A phenylalanine on a helix stands out in this site on the addiction module toxin RelE from Oenococcus, with leucines beside it and charged residues around the edges. The binder is a nanobody, and residues are numbered sequentially along each chain, not by an antibody scheme. Every structure and every effect on binding described here comes from computation, not experiment.

Target sequence: MVDNPKFEDIKRADGTSEFFDYLSGLPDKEQAKILSRIKNIEEFGIQIAQQNQWVAYLDDNLYEIRSRVGNSQQREIYFRLERNVYKITHGFIKKTRKTPPKELRHAQEVKKRFLKDWQKQKQSND

Starting nanobody: QVQLVESGGGMVQPGGSLRLSCAASGFTFSEKDMAWVRRAPGKGPEWVSTIFPALSYTYYADSVKGRFTISRDNAKNTLYLQMNSLKPEDTALYYCARKGPGRGKNVLENFGYWGQGTQVTVSS

Predicted structure:
Amino acid sequence: MVDNPKFEDIKRADGTSEFFDYLSGLPDKEQAKILSRIKNIEEFGIQIAQQNQWVAYLDDNLYEIRSRVGNSQQREIYFRLERNVYKITHGFIKKTRKTPPKELRHAQEVKKRFLKDWQKQKQSND
Amino acid sequence: QVQLVESGGGMVQPGGSLRLSCAASGFTFSEKDMAWVRRAPGKGPEWVSTIFPALSYTYYADSVKGRFTISRDNAKNTLYLQMNSLKPEDTALYYCARKGPGRGKNVLENFGYWGQGTQVTVSS
């Protein structure tokens, strides 16, 4: 049985996240576009999202969700955790043609930290 | 002009429940992030919960997760907070808040429009 993809953020101890901060700080049209794009990816699946270029590969199990409002290009970096579960590390507004190296490095650091903690939790739960 | 009017507060015993409502007007309610913020006696504002316009994305402060449920009815321009398993530390003035025009660095700075609040008191 194939489950639809589910995108989740990585929460801080207080219940917020980098993704939450990013969405909350965006103009309404940009936020709406991102939420609509994620809804479509979750509804139609990763294969269709790749075919429509709604997502793109970056490096080592890191991908970005893409959307645009006027000249503003929204990007949200994510990785696949397991099965149908995808974790969003953070979002940014892309101002250059290529994903800035600092954003990719940040996503790599967040992914590494999350997987280390997730591995420990998995071992504790046996 | 933006108006937010909270209601549904009151006195309740520990373990009890209350449902807060916020009537919104003066803007397109269905397009805005909405939040609940509370101010306990002697403390500054504390973010409680946020609901986004789409995907039913909801976020909760860790202190209320599992006990509180934020919801919205876009047809009635109303925001809700269902509060269950109430504790004395939930005693506060609860504000309905709407996403503001600016881009803040934290959750509270992103919500520039607040109502007058409704008092919730949890005590024996």
């Amino acid at each position: 049985m194939v489950d639809n993809p589910k995108f989740e953020d990585i929460k801080r101890a207080d219940g917020t996240s980098e993704f939450f901060d990013y969405l909350s700080g965006l103009p309404d049209k940009e936020q709406a576009k991102i939420l609509s794009r994620i809804k479509n990816i979750e509804e139609f699946g990763i294969q269709i999202a790749q075919q429509n270029q709604w997502v793109a590969y970056l490096d080592d199990n890191l991908y970005e969700i893409r959307s645009r409002v006027g000249n503003s290009q929204q990007r949200e970096i994510y990785f696949r955790l397991e099965r149908n579960v995808y974790k969003i590390t953070h979002g940014f507004i892309k101002k250059t043609r290529k994903t800035p190296p600092k954003e990719l490095r940040h996503a790599q650091e967040v992914k590494k930290r999350f997987l280390k903690d997730w591995q420990k939790q998995k071992q504790s739960n046996d | 002009q933006v108006q937010l009017v909270e209601s549904g507060g009151g006195m309740v015993q520990p373990g009890g429940s209350l449902r807060l409502s916020c009537a919104a007007s003066g803007f397109t309610f269905s397009e805005k992030d909405m939040a609940w913020v509370r101010r306990a006696p002697g403390k500054g504002p504390e973010w409680v919960s946020t609901i986004f316009p789409a995907l039913s994305y909801t976020y909760y402060a860790d202190s209320v997760k599992g006990r509180f449920t934020i919801s919205r009815d876009n047809a009635k321009n109303t925001l809700y907070l269902q509060m269950n398993s109430l504790k004395p530390e939930d005693t506060a003035l609860y504000y309905c808040a709407r996403k503001g025009p600016g881009r803040g660095k934290n959750v509270l700075e992103n919500f520039g429009y607040w109502g007058q609040g409704t008092q919730v008191t949890v005590s024996s």

That phenylalanine is the target's F20, and at the start it touches the binder's W47, T50, F52, Y59 and V107. Each step changes the best design so far, called the incumbent, and is judged against it.

## Step 1: D33S and Y57V

Do D33S and Y57V leave predicted binding better or worse than at the start?

Better, and both are carried forward. In CDR1, serine keeps the hydrogen bond to target Q31 while shedding a negative charge, which may help near the acidic target D28. In CDR2, valine rests on target L35 as tyrosine did. Binder F52 gains contact with target S24, although binder K99 loses its salt bridge to D28 and binder R103 its hydrogen bond to target G25. Neither change can be credited alone.

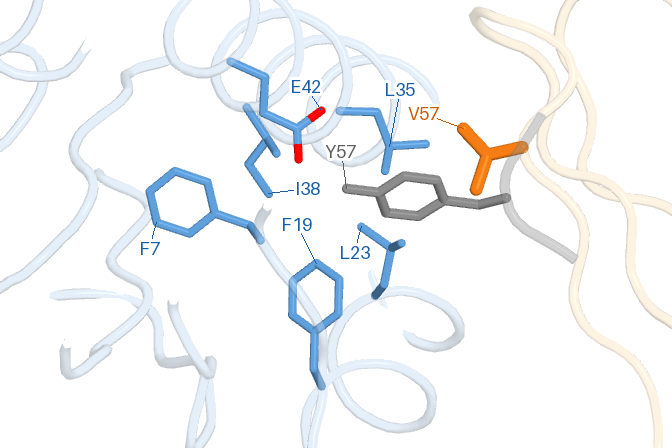
Y57V near target L23, L35 and I38, with the old side chain gray, the new one orange and target residues blue. Throughout, dashed lines are the polar contacts of just the one model drawn; some don't hold up in repeat predictions, and the text doesn't count them.

## Step 2: S56D and K105N

Does predicted binding rise after S56D and K105N?

Yes, it rises, and both join the incumbent. Position 56 in CDR2 has no lasting contact before or after, and asparagine at 105 in CDR3 gives up the lysine's faint touch on target D21. The contacts do not explain the gain.

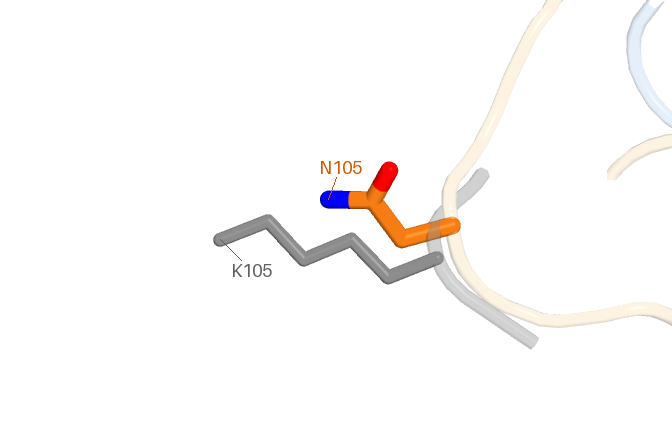
K105N, with no target residue near enough to be drawn.

## Step 3: E31L and Y59V

Is it correct to say that the E31L and Y59V variant outperforms the incumbent in modelled binding?

No, it underperforms badly. Position 31 in CDR1 only grazes target D28 with either side chain. In CDR2, Y59 hydrogen-bonds to target D9 and lies against D9, K11 and F20, whereas the short valine retains only F20. That lost reach is the likelier cause.

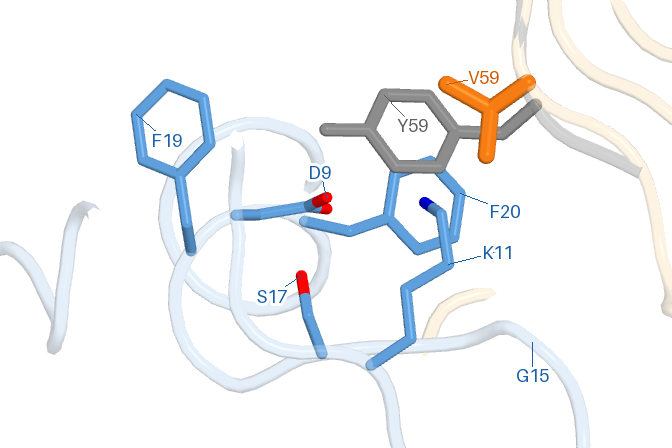
Y59V beside target D9, K11 and F20.

## Step 4: V57T and V107W

With V57T and V107W, is the nanobody expected to bind better or worse than the incumbent?

Far worse. Threonine still meets target L35 but brings a hydroxyl to a nonpolar contact. Tryptophan in CDR3 keeps target F20, adding contact with target T16 and a backbone hydrogen bond with D21. Binder W47 and K99 also gain contacts, yet binder Y59 loses its hold on target D9 and K11. The bulky ring may be unsettling Y59, though the threonine could also be costly.

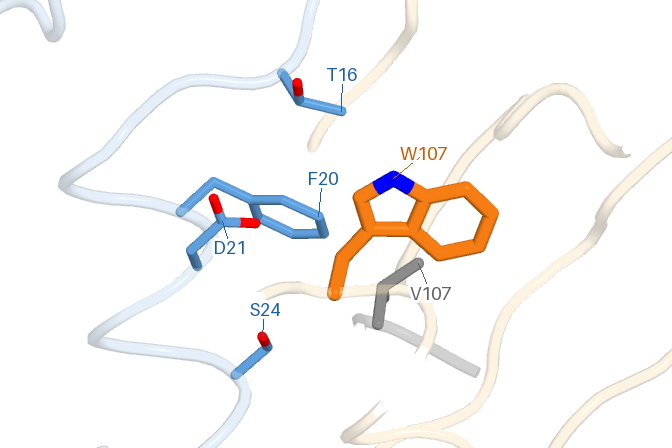
V107W among target T16, F20, D21 and S24.

## Step 5: S33K and Y59E

Does computed binding strengthen after S33K and Y59E?

No, it falls sharply, and no reliable arrangement of the complex emerges. Lysine may be too long for the spot where serine bonds to target Q31. Glutamate removes the ring that lay against target F20 and would bring a negative charge toward target D9. Either could be responsible.

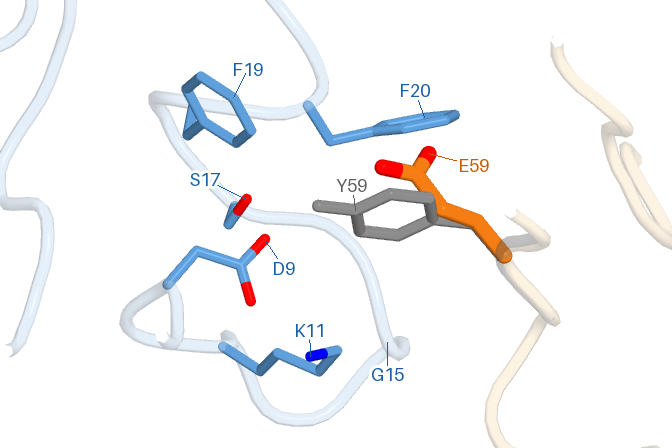
Y59E, with the variant laid onto the earlier design's pose, near target D9, K11 and F20.

## Step 6: L55V and V57Y

Is the L55V and V57Y variant predicted to outperform the incumbent?

No, it underperforms. In CDR2, L55 spans target L35 and K39, but the shorter valine reaches only K39. Position 57 touches L35 with either side chain. Thinner coverage of that leucine is a plausible cause, although the return to tyrosine may contribute.

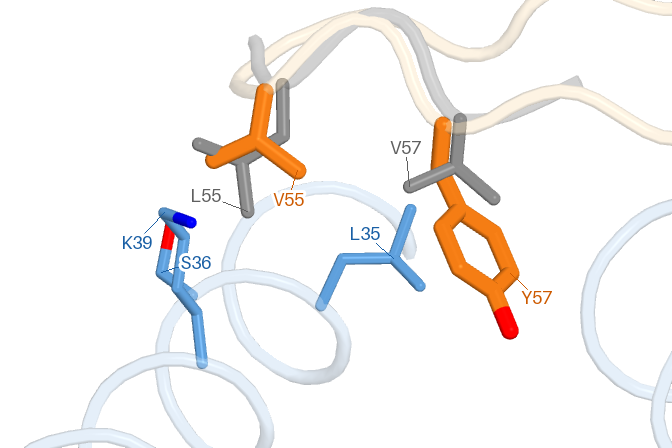
L55V and V57Y facing target L35, S36 and K39.

## Step 7: F52Y and Y59V

Do F52Y and Y59V make modelled binding better or worse?

Far worse, and the binder cannot be placed with confidence. F52 in CDR2 normally sits among target F20, L23, S24, Q31 and L35, where an added hydroxyl might be hard to accommodate. However, Y59V also featured in the large loss at step 3, so this says little about F52Y alone.

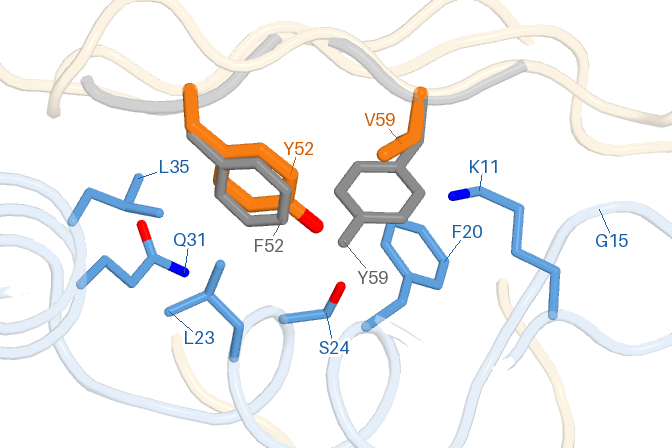
F52Y and Y59V, overlaid on the earlier design's pose, with target K11, F20, L23 and L35.

## Step 8: K32H and N110L

Is binding expected to rise after K32H and N110L?

No, it stays about flat, and the incumbent stands. In CDR1, histidine trades the lysine's salt bridge with target D28 for a hydrogen bond and packing, while binder S33 and P53 also pick up D28. In CDR3, asparagine rested on target S24, but leucine merely brushes S24 and G25. Gains and losses may cancel.

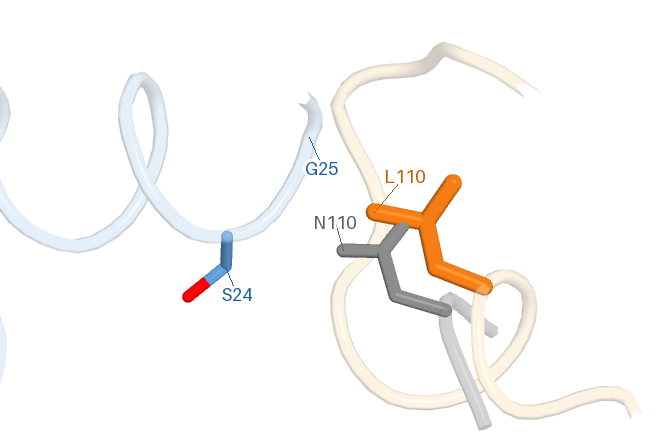
N110L next to target S24 and G25.

## Step 9: S33H and F52S

Is it correct that the S33H and F52S variant beats the incumbent in predicted binding?

No, it falls far short, with no trustworthy pose to inspect. Serine at 52 would probably leave a gap where the ring met target F20, L23 and L35. Histidine at 33 may also crowd target Q31.

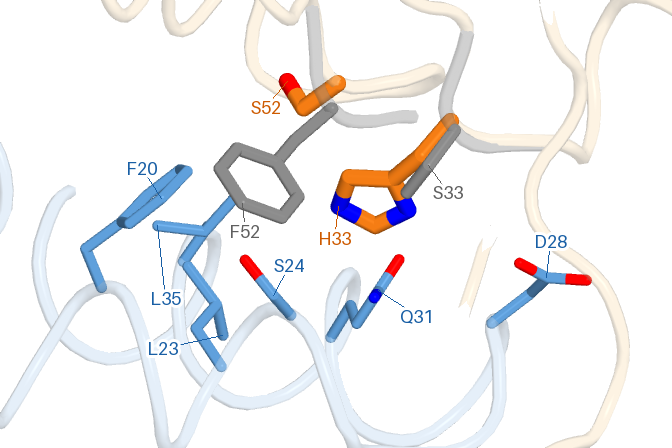
F52S and S33H, set on the earlier design's pose, near target F20, L23, Q31 and L35.

## Step 10: P53Y and Y59G

Is computed binding better or worse with P53Y and Y59G?

Far worse, and the binder's placement is uncertain. Both changes lie in CDR2. A large ring replaces the proline that touched target Q31, and glycine removes the whole side chain that reached target D9, K11 and F20. The result fits a need for Y59, but either change could also reshape the loop.

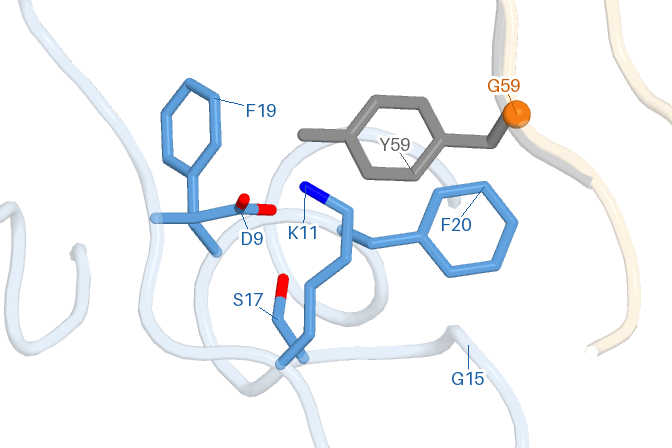
Y59G, superimposed on the earlier design's pose, beside target D9, K11 and F20.

## Step 11: Y59M and K99Y

Does predicted affinity climb after Y59M and K99Y?

No, it drops steeply, and the binder adopts a different pose. Methionine at 59 meets target K39 instead of D9, K11 and F20. In CDR3, K99 only skimmed the target around G25 and D28, while tyrosine there lies on F20, L23 and L35. This alternative way of covering the hydrophobic patch appears to be a poor substitute.

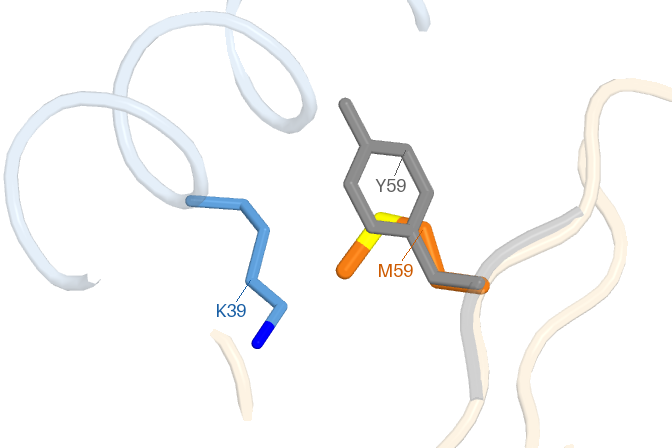
Y59M near target K39, with the old binder laid onto the new pose.

## Step 12: R103Y and N110P

Does the R103Y and N110P variant outperform the incumbent in modelled binding?

No, it underperforms by a wide margin. In CDR3, position 103 exchanges contact with target G25 for L26, P27 and a hydrogen bond to E30. Proline keeps the contact with target S24, and binder K99 gains target L26 and Q31. These contacts do not account for the loss, though proline might strain the loop.

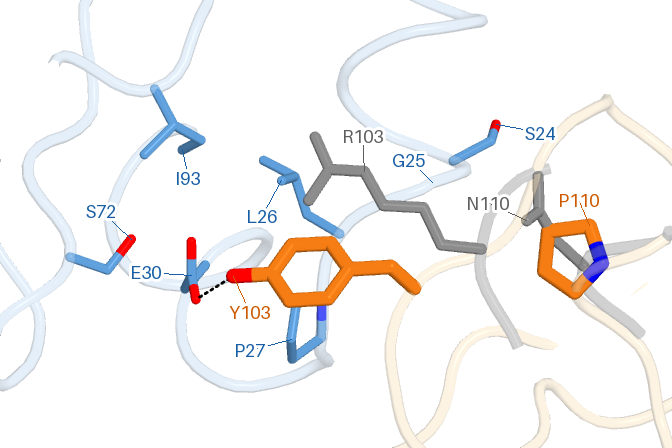
R103Y and N110P along target S24, G25, L26, P27 and E30.

## Step 13: K32D and F52N

Do K32D and F52N leave expected binding better or worse?

Far worse. The pose shifts, and neither new residue holds a stable contact. Aspartate puts a like charge where lysine paired with target D28, and asparagine offers a small polar group where a ring covered target F20, L23 and L35. Both are plausible mismatches.

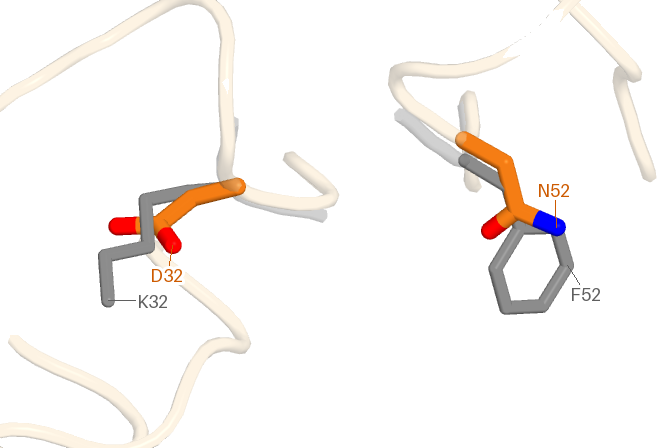
F52N and K32D, with the old binder laid onto the new pose and no target residue close enough to draw.

## Step 14: P53A and V107G

Does modelled binding rise after P53A and V107G?

Yes, it rises, and both are carried forward. Proline touched target Q31 and valine touched target F20, while neither replacement makes a lasting contact. The gains appear elsewhere: binder A54 settles on target L35, and binder R103 meets target P27 and forms a salt bridge with E30. Smaller, more flexible residues may let CDR2 and CDR3 seat their other side chains better, though the two effects cannot be separated.

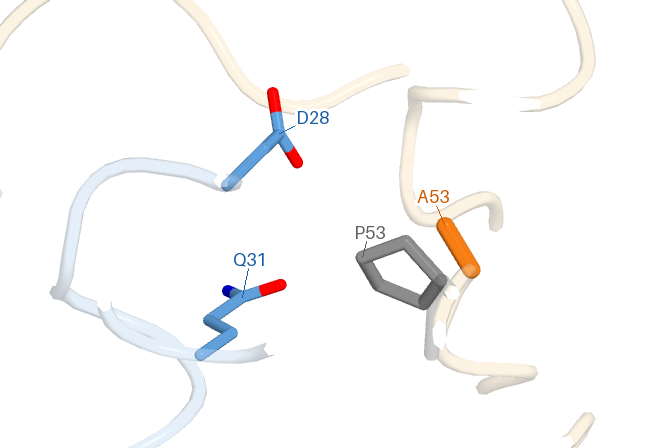
P53A near target D28 and Q31.

## Step 15: V57T and N110S

Is it correct to expect the V57T and N110S variant to bind better than the incumbent?

No, it is predicted to bind far worse. Threonine stays on target L35, and position 110 goes from grazing target S24 and G25 to grazing only S24. Such small shifts hardly explain the loss. Still, V57T also accompanied a large drop at step 4, suggesting that a polar group beside L35 is unwelcome.

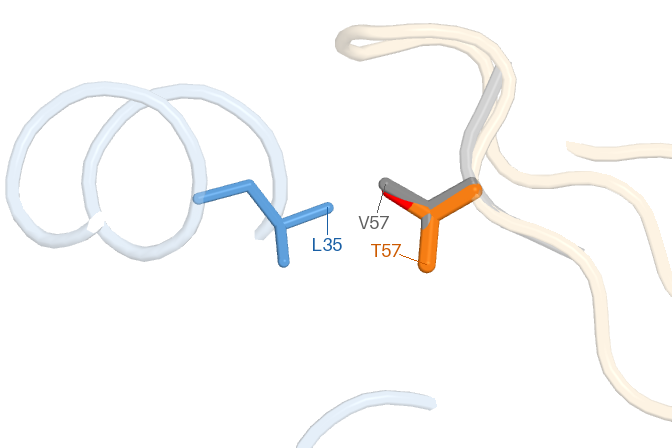
V57T against target L35.

## Step 16: L55A and R103Y

Is predicted binding better or worse after L55A and R103Y?

Far worse. Alanine loses target K39 and scarcely reaches L35. Tyrosine at 103 lies along target L26, P27 and E30 and hydrogen-bonds to E30, but gives up the arginine's salt bridge there and its hydrogen bond to target S72. Lost hydrophobic packing and lost charge pairing may both matter.

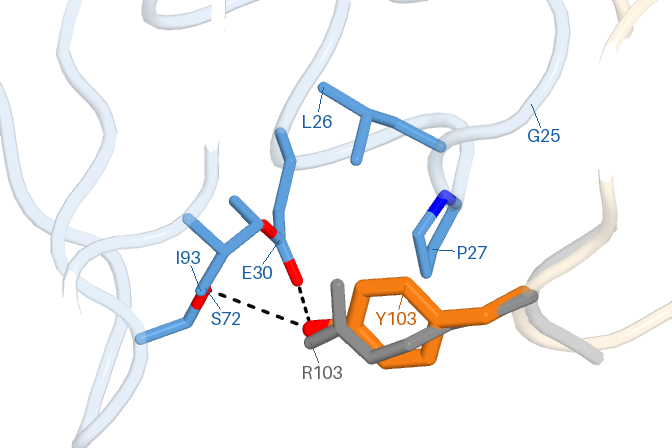
R103Y among target L26, P27, E30 and S72.

## Step 17: S33H and F52L

Does computed binding improve after S33H and F52L?

No, it falls heavily, and no dependable pose is found. Leucine is hydrophobic but lacks the flat ring that fitted among target F20, L23 and L35. Histidine may disturb the hydrogen bonds that S33 makes with target D28 and Q31. Since S33H was also present at step 9, the loss cannot be pinned on leucine.

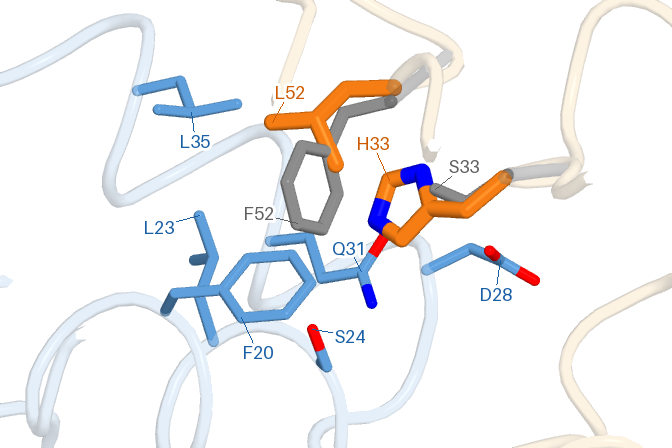
F52L and S33H, placed on the earlier design's pose, with target F20, L23, D28, Q31 and L35.

## What the target wants

The best design overall comes from step 14. It carries D33S, P53A, S56D, Y57V, K105N and V107G, has a confidently modelled interface, and is predicted to bind far better than the start.

Final nanobody: QVQLVESGGGMVQPGGSLRLSCAASGFTFSEKSMAWVRRAPGKGPEWVSTIFAALDVTYYADSVKGRFTISRDNAKNTLYLQMNSLKPEDTALYYCARKGPGRGNNGLENFGYWGQGTQVTVSS

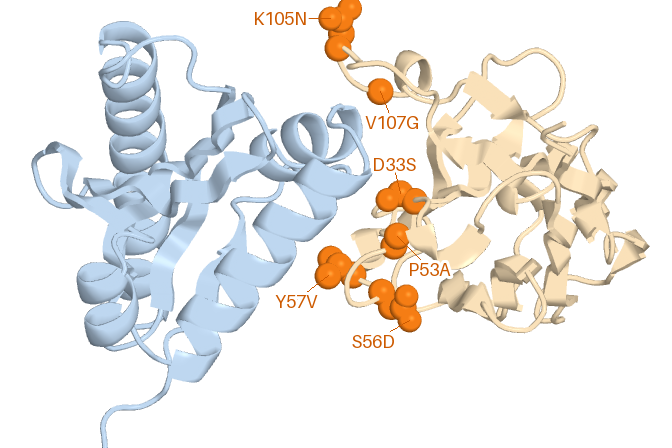
The whole final complex, with the target pale blue, the binder pale orange and the side chains that differ from the start as orange spheres.

The predictions favor a hydrophobic center over target F20, L23 and L35. On the binder, that means phenylalanine at 52, supported by W47 and T50, and tyrosine at 59, which both touches F20 and hydrogen-bonds to target D9. Nonpolar binder residues A54, L55 and V57 cover L35.

Around the edge, they favor a small hydrogen-bonding serine at binder position 33 for target Q31, arginine at 103 for target E30 and S72, and a partner for target D28 at 32, either lysine or perhaps histidine. Small residues at 53 and 107 appear useful even without contacts of their own.

The predictions argue against replacing the binder's rings at 52 and 59, shortening L55, and placing threonine at 57, bulky residues at 33 or 107, aspartate at 32 or tyrosine at 103. Because the changes came in pairs, each of these preferences is an inference. Taken together, they favor keeping the aromatic center intact over simply adding contacts around it.